# Computational notebook: editing a nanobody against an HMA domain

The target was an HMA domain-containing protein from Lachnospiraceae; domains of this family are best known for binding metal ions. The binder was a nanobody, and residues in both chains are numbered sequentially as shown.

Target: MLDVQREEIAAAKIKRKKRKLTGPVIAKKTMFITGMHCEHCVQSVTDSLNRIDGVSARVDLNKSCAEISLDREIGEDILICAVEKAGFLVESIQS

Starting design: DVQLQESGGGLVQAGGSLRLSCAASGSWSSYSSMGWWRQAPGKEREFVARIFSSGTIFLADSVKGRFTISIDSAENTLALQMNRLKPEDTAVYYCFAYSGITYWGQGTQVTVSS

Here is the predicted structure of the unmutated complex.
């Protein structure tokens, strides 16, 4: 009961956070992340990235990555630190 | 190509200190950040410390005040000074270098006995 409902609510939250950009997207990045195994992991990474002004991120657990859209210039060090603070390993960032 | 080699691991009593070093085949100045992760038996890898080329340092909360990360540019070595070690610090410690992707060392064992 709760597990299915929780997954659906988490997916809806992720979609809403992905739409927070109000300006044009100037860059897109794919961040490959190790250690995400459940929806709580996805939520933590998503929240950490989306807390950054100018960042819209959607996490794909099956592909072990975050798709990141930026509406301003943001250093990769800021993105990396956010994910590491959440407890997950950044393997690479592809533009 | 990038080759990273850790040294300085070993067995130490709780409350003791160790200094890990990581040598790189190329200059550390060519990377945007470098640092250390660790993995205890049966656990996920855990972030320890990262130093950016800007000089900015990021430490895991569990090691703040006890561990210090530094680069010795003259010796081209990355170091992790580990003080007031606890049994919970027991792990294989991996150095890494990042420049678009992450390169890893082979790891060095640190064992902290009570």
């Amino acid at each position: 009961m709760l597990d299915v409902q929780r997954e659906e609510i988490a997916a809806a939250k992720i979609k809403r956070k992905k739409r927070k950009l109000t300006g044009p997207v100037i860059a897109k990045k794919t961040m490959f992340i190790t250690g995400m195994h459940c929806e709580h992991c996805v939520q933590s990474v998503t929240d950490s990235l989306n807390r950054i002004d100018g960042v819209s991120a959607r996490v794909d657990l099956n592909k072990s990555c975050a798709e990141i859209s930026l509406d301003r210039e943001i250093g990769e060090d800021i993105l990396i630190c956010a994910v590491e603070k959440a407890g997950f390993l950044v393997e690479s960032i592809q533009s | 190509d990038v080759q990273l080699q850790e040294s300085g691991g070993g067995l130490v009593q709780a409350g003791g200190s160790l200094r890990l070093s990581c040598a790189a085949s190329g200059s550390w100045s060519s990377y945007s950040s470098m640092g250390w992760w660790r993995q205890a038996p049966g656990k996920e890898r855990e972030f320890v410390a990262r130093i950016f080329s800007s000089g900015t340092i990021f430490l895991a909360d569990s090691v703040k005040g006890r561990f210090t990360i530094s680069i010795d540019s003259a010796e081209n070595t990355l170091a992790l000074q580990m003080n007031r070690l606890k049994p919970e610090d027991t792990a294989v410690y991996y150095c890494f270098a990042y420049s678009g992707i992450t390169y890893w060392g082979q790891g060095t064992q640190v064992t902290v006995s009570s």

Structures and binding outcomes alike were computed here; nothing was measured at the bench.

The modelled site on the target combined one face of a helix (Glu76, Asp77, Ile80, Cys81, Glu84, Lys85) with a neighboring strand (Leu89 to Ile93), plus His37 and Phe88 in loops. It therefore offered greasy patches, several acidic side chains and an exposed strand backbone. In the starting design, the binder's second CDR loop (CDR2) lay over the helix, its third (CDR3) ran along the strand, and framework residues such as Trp37, Glu44, Phe47 and Trp104 covered the rim.

Each trial edited the best design so far, called the reference. An edited design became the new reference only if it was predicted to bind better.

## 1. Ser32 to Thr with Ile101 to Arg

Ser32, in the binder's first CDR loop (CDR1), had no steady contact with the target. Ile101, in CDR3, rested against the target's Ser92. The edits put Thr at 32 and Arg at 101.

Predicted affinity rose, and the pair was carried forward as the new reference. Thr32 still had no steady contact, while Arg101 only grazed Glu91 and Ser92. Arginine's positive charge may suit a neighborhood containing Glu91, but the trial did not separate the two edits.

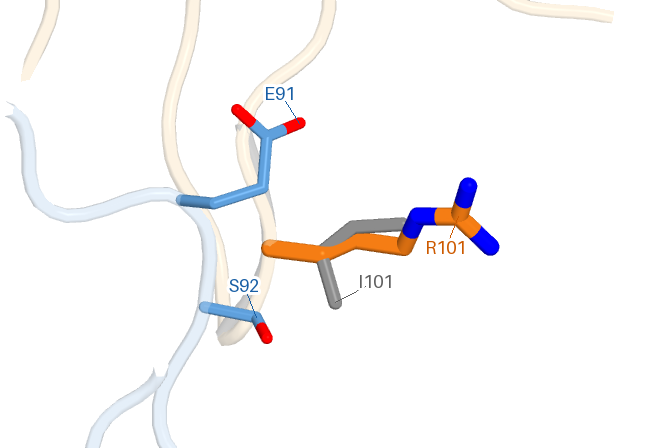
Close-up of Ile101 to Arg near target residues Glu91 and Ser92, with the old side chain in gray, the new one in orange and the target's residues in blue. Here and below, any dashes link polar atoms that lie close in one sampled model; the text counts only contacts that most of the models share.

## 2. Arg50 to Glu with Tyr98 to Asn

Arg50, in CDR2, lay against the target's Ile80 and formed a salt bridge with Glu84. Tyr98, in CDR3, also touched Ile80 and hydrogen-bonded to Glu76. Both were replaced, by Glu and Asn respectively.

The double edit came out far behind in the prediction, so the reference stayed. The model gave no reliable placement for either new residue. A likely contributor is charge: Glu50 would swap attraction to Glu84 for repulsion. The share due to Asn98 is unknown.

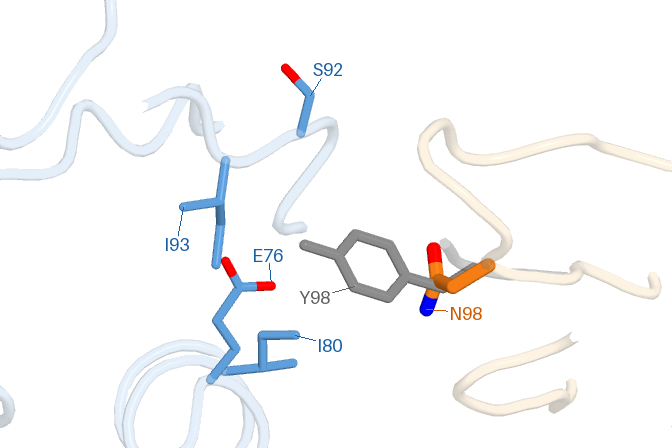
Close-up of Tyr98 to Asn, laid onto the earlier design's pose, with target residues Glu76, Ile80, Ser92 and Ile93.

## 3. Phe52 to Thr with Thr102 to Tyr

Phe52, in CDR2, sat against the target's Asp77 and Cys81. Thr102, in CDR3, touched Glu91 and held the strand in two ways: its side chain hydrogen-bonded to the backbone of Val90 and Glu91, and its own backbone paired with that of Glu91. The edits made 52 a Thr and 102 a Tyr.

This was predicted to weaken binding greatly, and the reference was kept. Neither new residue could be placed with confidence. Thr52 is much smaller than Phe and Tyr102 much bulkier than Thr, so either change of size could have hurt.

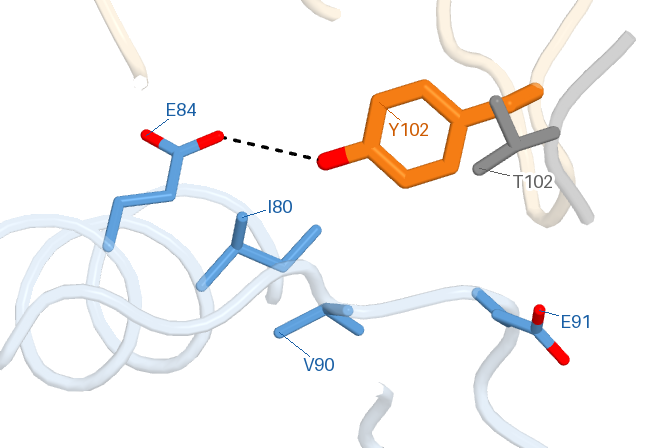
Close-up of Thr102 to Tyr with target residues Ile80, Glu84, Val90 and Glu91.

## 4. Thr102 to Leu

Here Thr102, with its hydrogen bonds to the target's strand, was edited alone. Leu is similar in size but has no polar group on its side chain.

The variant scored below the reference, which remained in place. Leu102 kept the backbone pairing with Glu91 and touched Leu89 and Glu91, but the side-chain hydrogen bonds to the strand were gone. So was Tyr98's bond to Glu76. The extra greasy contact probably did not repay the lost polar ones.

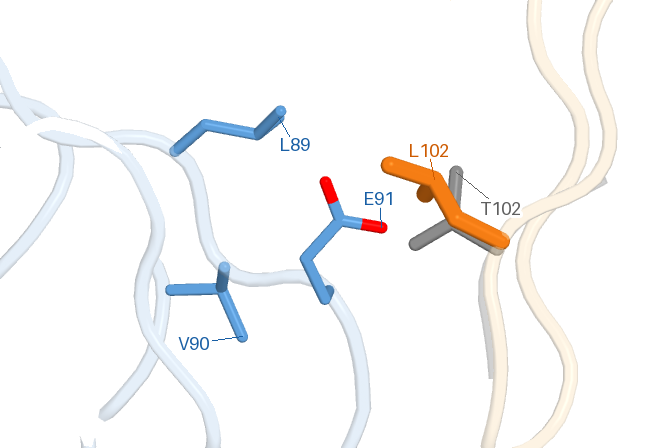
Close-up of Thr102 to Leu with target residues Leu89, Val90 and Glu91.

## 5. Arg50 to Thr with Gly100 to Glu

Arg50 was again the residue bridging to the target's Glu84 and touching Ile80. Gly100, in CDR3, paired backbone to backbone with Ile93. Thr replaced the first and Glu the second.

Predicted affinity fell sharply; the reference did not change. Neither replacement had a dependable modelled position. Thr50 carries no charge with which to pair with Glu84, which may explain part of the fall, though Glu100 could be equally responsible.

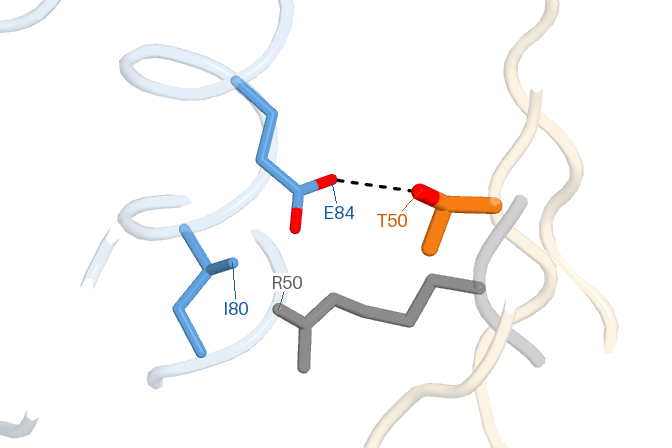
Close-up of Arg50 to Thr with target residues Ile80 and Glu84.

## 6. Ser99 to Arg with Thr102 to Leu

Ser99, in CDR3, made no steady contact with the target. Thr102 held the backbone of Val90 and Glu91 as before. The edits introduced Arg99 and Leu102 together.

The pair was predicted to diminish binding, and the reference stood. Arg99 found no steady partner, and Leu102 again touched Leu89 and Glu91 without the side-chain hydrogen bonds. Tyr98 lost its bond to Glu76 and Gly100 its pairing with Ile93, although Phe52, Thr56 and Tyr98 gained contacts with Ile80, Asp77 and Ser92 respectively. The lost hydrogen bonds probably outweighed these gains.

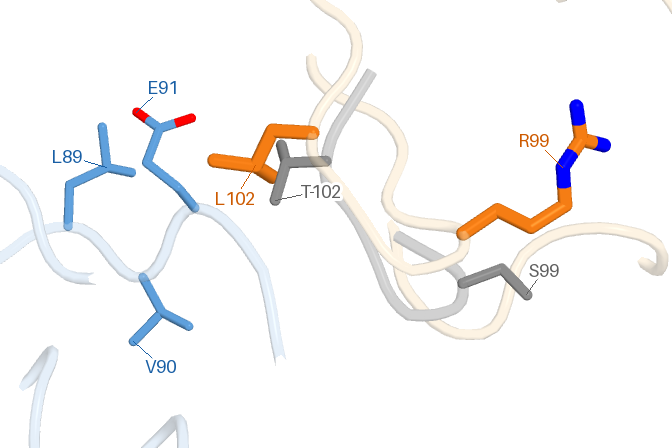
Close-up of Thr102 to Leu and Ser99 to Arg with target residues Leu89, Val90 and Glu91.

## 7. Phe52 to Glu

Phe52 covered the target's Asp77 and Cys81 from CDR2. This single edit exchanged its aromatic ring for an acidic side chain.

The variant landed far below the reference in predicted binding and was not carried forward. No trustworthy position emerged for Glu52. Its negative charge would probably be unwelcome near Asp77, and it would no longer offer a greasy surface to Cys81.

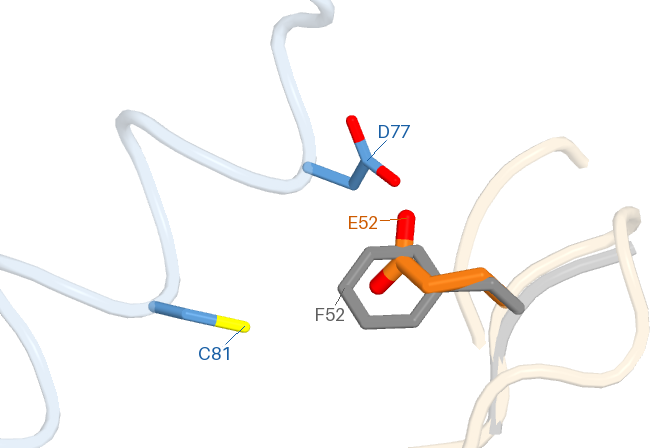
Close-up of Phe52 to Glu, laid onto the earlier design's pose, with target residues Asp77 and Cys81.

## 8. Phe52 to Met with Phe58 to Tyr

Phe52 touched Asp77 and Cys81, while Phe58, also in CDR2, lay against Cys81, Glu84 and Lys85. Met and Tyr took their places.

Predicted binding was essentially level with the reference, which was retained. Met52 kept only Asp77; Tyr58 kept Cys81 and added a hydrogen bond to Asp77. Arg50 lost its touch on Ile80. Both new side chains remain large and mostly greasy, which may be why the pair was tolerated, but any opposing effects of the two edits cannot be separated.

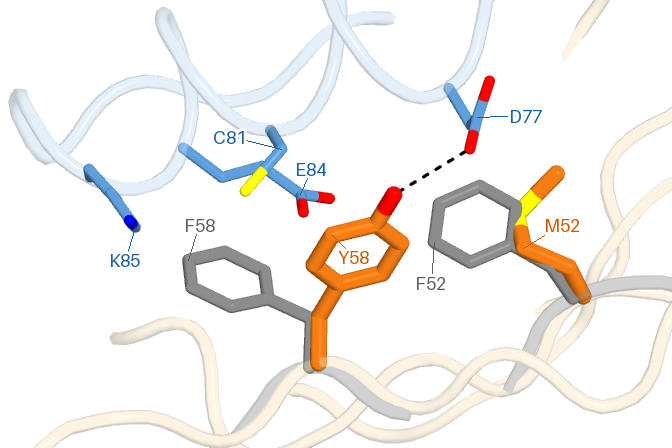
Close-up of Phe58 to Tyr and Phe52 to Met with target residues Asp77, Cys81, Glu84 and Lys85.

## 9. Thr102 to Asp

Thr102 was still hydrogen-bonding to the target's Val90 and Glu91. Asp is close to Thr in size but adds a negative charge.

The edit was predicted to weaken binding severely, leaving the reference as it was. Asp102 had no confident modelled contacts. Repulsion from the nearby acidic Glu91 is a plausible cause.

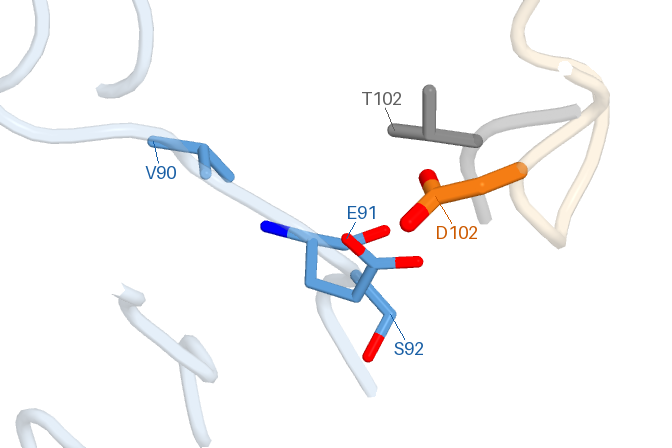
Close-up of Thr102 to Asp, laid onto the earlier design's pose, with target residues Val90, Glu91 and Ser92.

## 10. Arg101 to Thr

Arg101, introduced in the first trial, made only light contact with the target's Glu91 and Ser92. The edit replaced its long charged side chain with a short neutral one.

The prediction hardly moved, so the reference kept Arg101. Thr101 made the same light contacts. With so little touching the target in either case, the side chain's length and charge seem to matter little here.

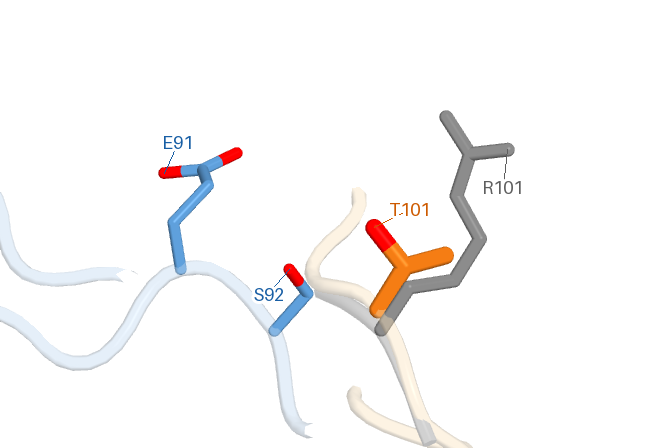
Close-up of Arg101 to Thr with target residues Glu91 and Ser92.

## 11. Tyr98 to Gln with Thr102 to Ile

Tyr98 contacted Ile80 and hydrogen-bonded to Glu76, while Thr102 gripped the strand at Val90 and Glu91. Gln and Ile replaced them.

The double edit finished far behind in the prediction, and the reference was unchanged. Neither new side chain was placed reliably. Gln98 lacks an aromatic ring and Ile102 lacks a polar side-chain group; either loss could have contributed.

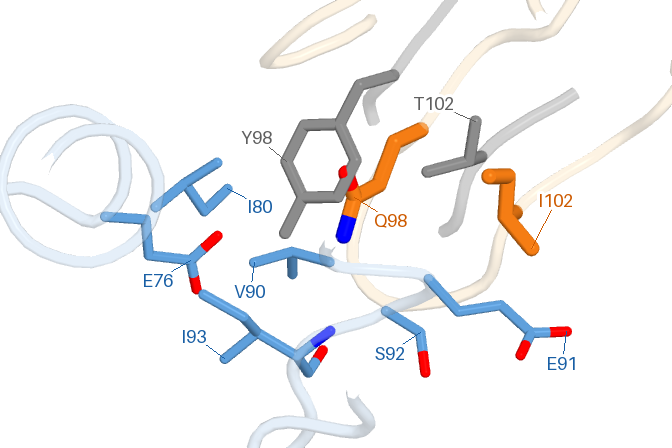
Close-up of Tyr98 to Gln and Thr102 to Ile with target residues Glu76, Ile80, Val90, Glu91, Ser92 and Ile93.

## 12. Tyr98 to Phe

Tyr98 was now edited alone. Phe keeps the aromatic ring that lay against the target's Ile80 but lacks the hydroxyl group, and so cannot make the side-chain hydrogen bond to Glu76.

The edit was predicted to strengthen binding, and Phe98 became part of the new reference. It touched both Ile80 and Ile93, and Arg101 now rested more firmly against Ser92. A fully greasy ring probably suits the two isoleucines well enough to outweigh the lost hydrogen bond.

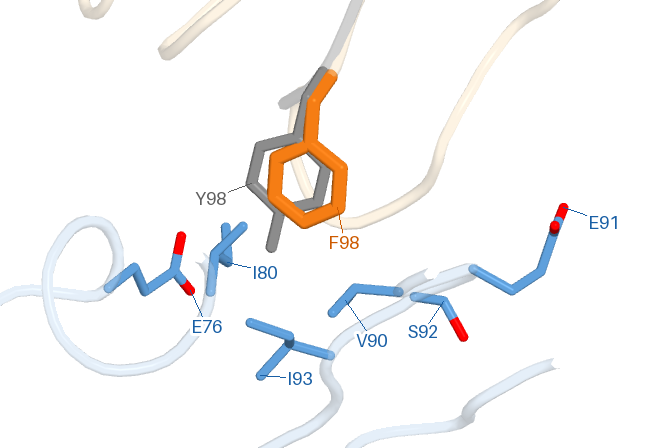
Close-up of Tyr98 to Phe with target residues Glu76, Ile80, Val90, Glu91, Ser92 and Ile93.

## 13. Phe52 to Tyr

The residue edited was Phe52, the CDR2 ring against Asp77 and Cys81. Tyr keeps the ring and adds a hydroxyl group.

Predicted affinity dropped steeply, so Phe52 stayed in the reference. Tyr52 touched Asp77 and hydrogen-bonded to its backbone, but contact with Cys81 disappeared, as did the binder's Glu44 hydrogen bond to His37. The added polarity may fit poorly beside Cys81, yet these contacts do not fully explain so large a fall.

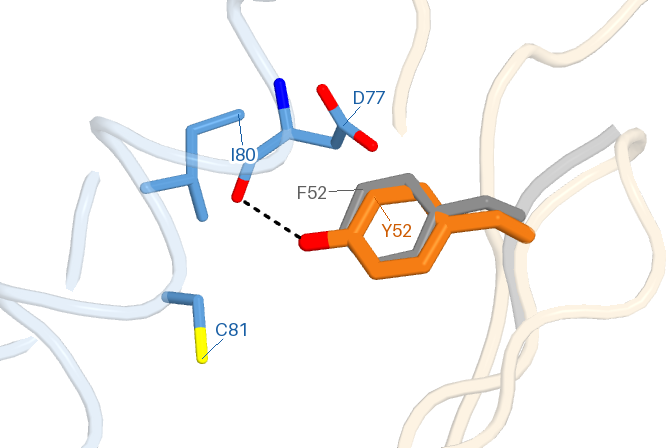
Close-up of Phe52 to Tyr with target residues Asp77, Ile80 and Cys81.

## 14. Thr32 to Trp with Gly100 to Asp

In the current reference, Thr32 of CDR1 brushed the target's Glu76, and Gly100 paired with the backbone of Ile93. The edits installed a large Trp and an acidic Asp.

Together they were predicted to impair binding badly; the reference held. Neither residue had a reliable modelled position. Both are much bulkier than what they replaced, so crowding is possible, but the trial cannot say at which position.

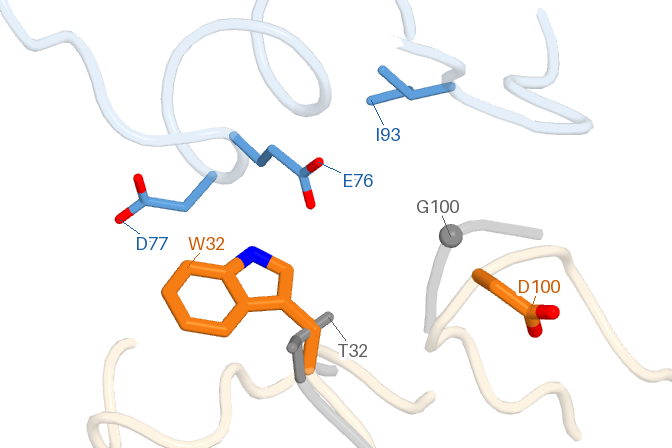
Close-up of Gly100 to Asp and Thr32 to Trp, laid onto the earlier design's pose, with target residues Glu76, Asp77 and Ile93.

## 15. Thr56 to Tyr with Ser99 to Arg

Neither Thr56, in CDR2, nor Ser99, in CDR3, had a steady contact with the target. Tyr and Arg were introduced in their places.

The pair came out ahead in the prediction and was adopted as the new reference. Tyr56 made slight contact with Cys81, Arg99 made none that lasted, and the binder's Trp37 gained contact with Phe88. These modest changes do not clearly explain the gain, nor do they show which edit produced it.

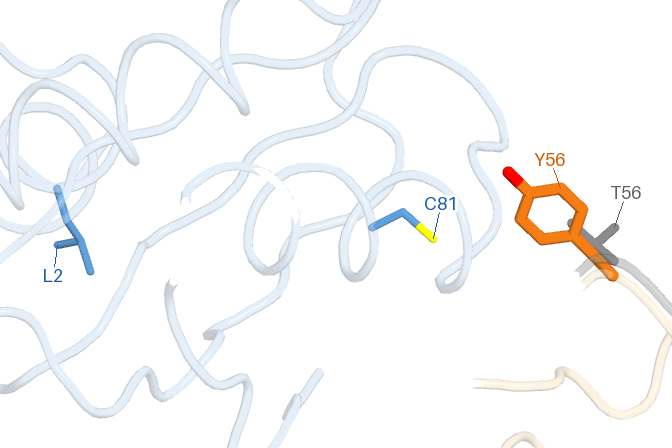
Close-up of Thr56 to Tyr with target residues Leu2 and Cys81.

## 16. Phe52 to Trp with Phe58 to Ala

Phe52 lay on Asp77 and Cys81; Phe58 covered Cys81, Glu84 and Lys85. One ring was enlarged to Trp while the other was cut back to Ala.

The combination scored below the reference, which was kept. Trp52 held both earlier contacts and added Ile80, but Ala58 touched nothing steadily, and Arg50 lost contact with Ile80. The small Ala probably left a gap that the larger Trp did not make good.

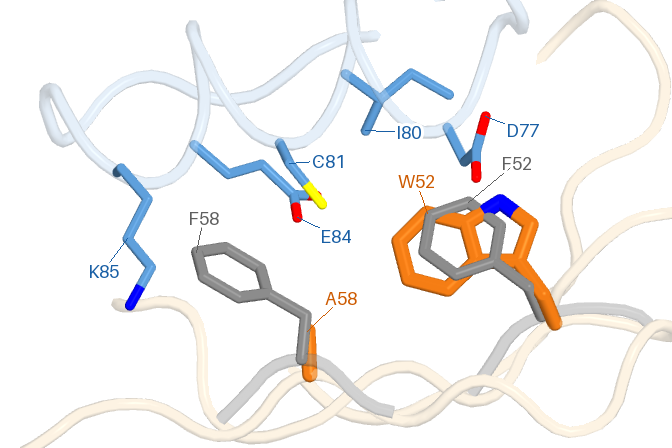
Close-up of Phe52 to Trp and Phe58 to Ala with target residues Asp77, Ile80, Cys81, Glu84 and Lys85.

## 17. Phe58 to Leu

Phe58, still spanning the target's Cys81, Glu84 and Lys85, was edited alone. Leu is greasy too, but smaller and without a ring.

Binding was predicted to suffer heavily, and the reference kept Phe58. Leu58 reached only Lys85, although Tyr56 moved into firmer contact with Cys81. The smaller, nonaromatic side chain probably covers too little of this surface.

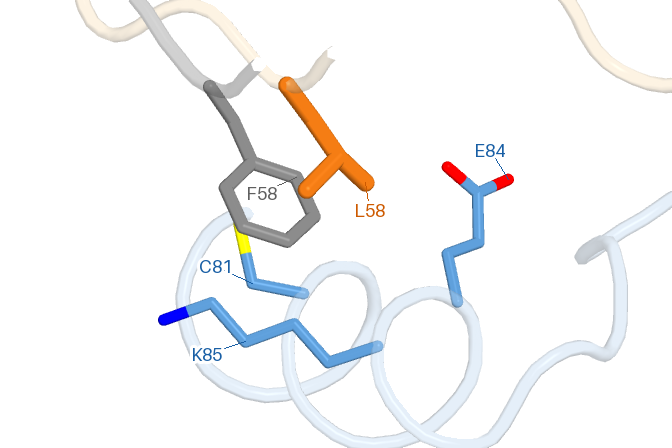
Close-up of Phe58 to Leu with target residues Cys81, Glu84 and Lys85.

## 18. Phe98 to Leu

Phe98, in CDR3, lay against Glu76, Ile80 and Ile93. This edit again replaced an aromatic ring with a smaller greasy side chain.

The variant fell far below the reference in predicted binding and was not adopted. Leu98 made only faint contacts with Ile80, Glu91, Ser92 and Ile93. Trp37 lost Glu84 and Phe88, and Glu44 lost its hydrogen bond to His37, while Tyr56 gained contact with Cys81. Leu probably fills the space between helix and strand less well than Phe.

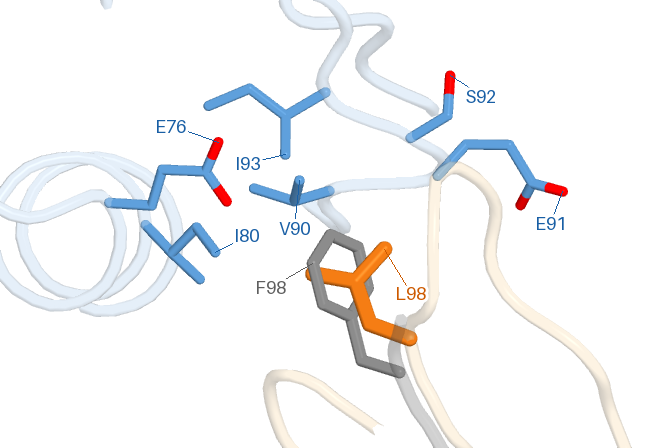
Close-up of Phe98 to Leu with target residues Glu76, Ile80, Val90, Glu91, Ser92 and Ile93.

## The best design

The best design was the reference set in trial 15. It carries Thr32, Tyr56, Phe98, Arg99 and Arg101, and its predicted binding is far stronger than that of the starting design.

Final design: DVQLQESGGGLVQAGGSLRLSCAASGSWSSYTSMGWWRQAPGKEREFVARIFSSGYIFLADSVKGRFTISIDSAENTLALQMNRLKPEDTAVYYCFAFRGRTYWGQGTQVTVSS

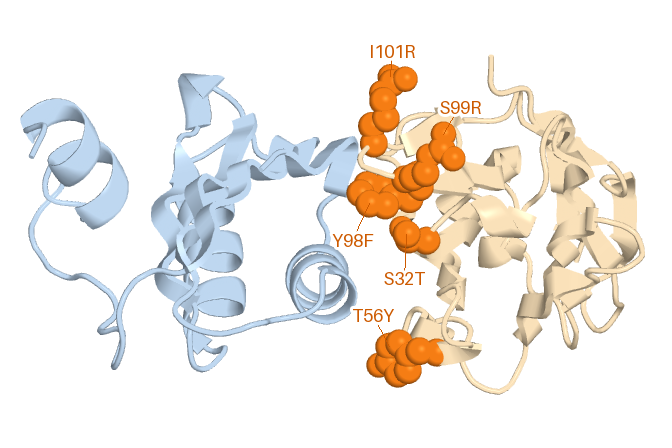
The whole final complex, with the target in pale blue, the binder in pale orange and the side chains that differ from the start shown as orange spheres.

## What this target wants from a binder

The predictions favor greasy aromatic side chains over the target's helix and its junction with the strand. At binder position 98, Phe was favored over Tyr, and Leu was much poorer, so both the ring and its greasy character seem to count against Ile80 and Ile93. At 58, Phe was strongly favored over Leu. Tyr may also serve there, though it was tried only alongside Met52. At 52, Phe was strongly favored over Tyr and Glu; Met was tolerated in that same pair, and Trp was tried only beside the unfavorable-looking Ala58.

Along the strand, the predictions favor Thr at 102, a small polar side chain that hydrogen-bonds to the backbone of Val90 and Glu91. Leu was worse and Asp far worse, while Tyr and Ile failed to help in pairs. Gly at 100 and Arg at 50, which faces Glu84, also look worth keeping, but their replacements were always tested in company, so that advice is less certain.

Position 101 appears forgiving, with Arg and Thr predicted to be about equal. The gain that came with Tyr56 and Arg99 belongs to the pair until they are tested apart. The framework contacts, including Glu44 with His37 and Trp37 with Phe88, were never edited directly, so their importance remains open.

The clearest thing to avoid is added negative charge facing this acidic surface: Glu52 and Asp102 were each predicted to be highly unfavorable on their own. Trimming the rings at 58 and 98 is the next.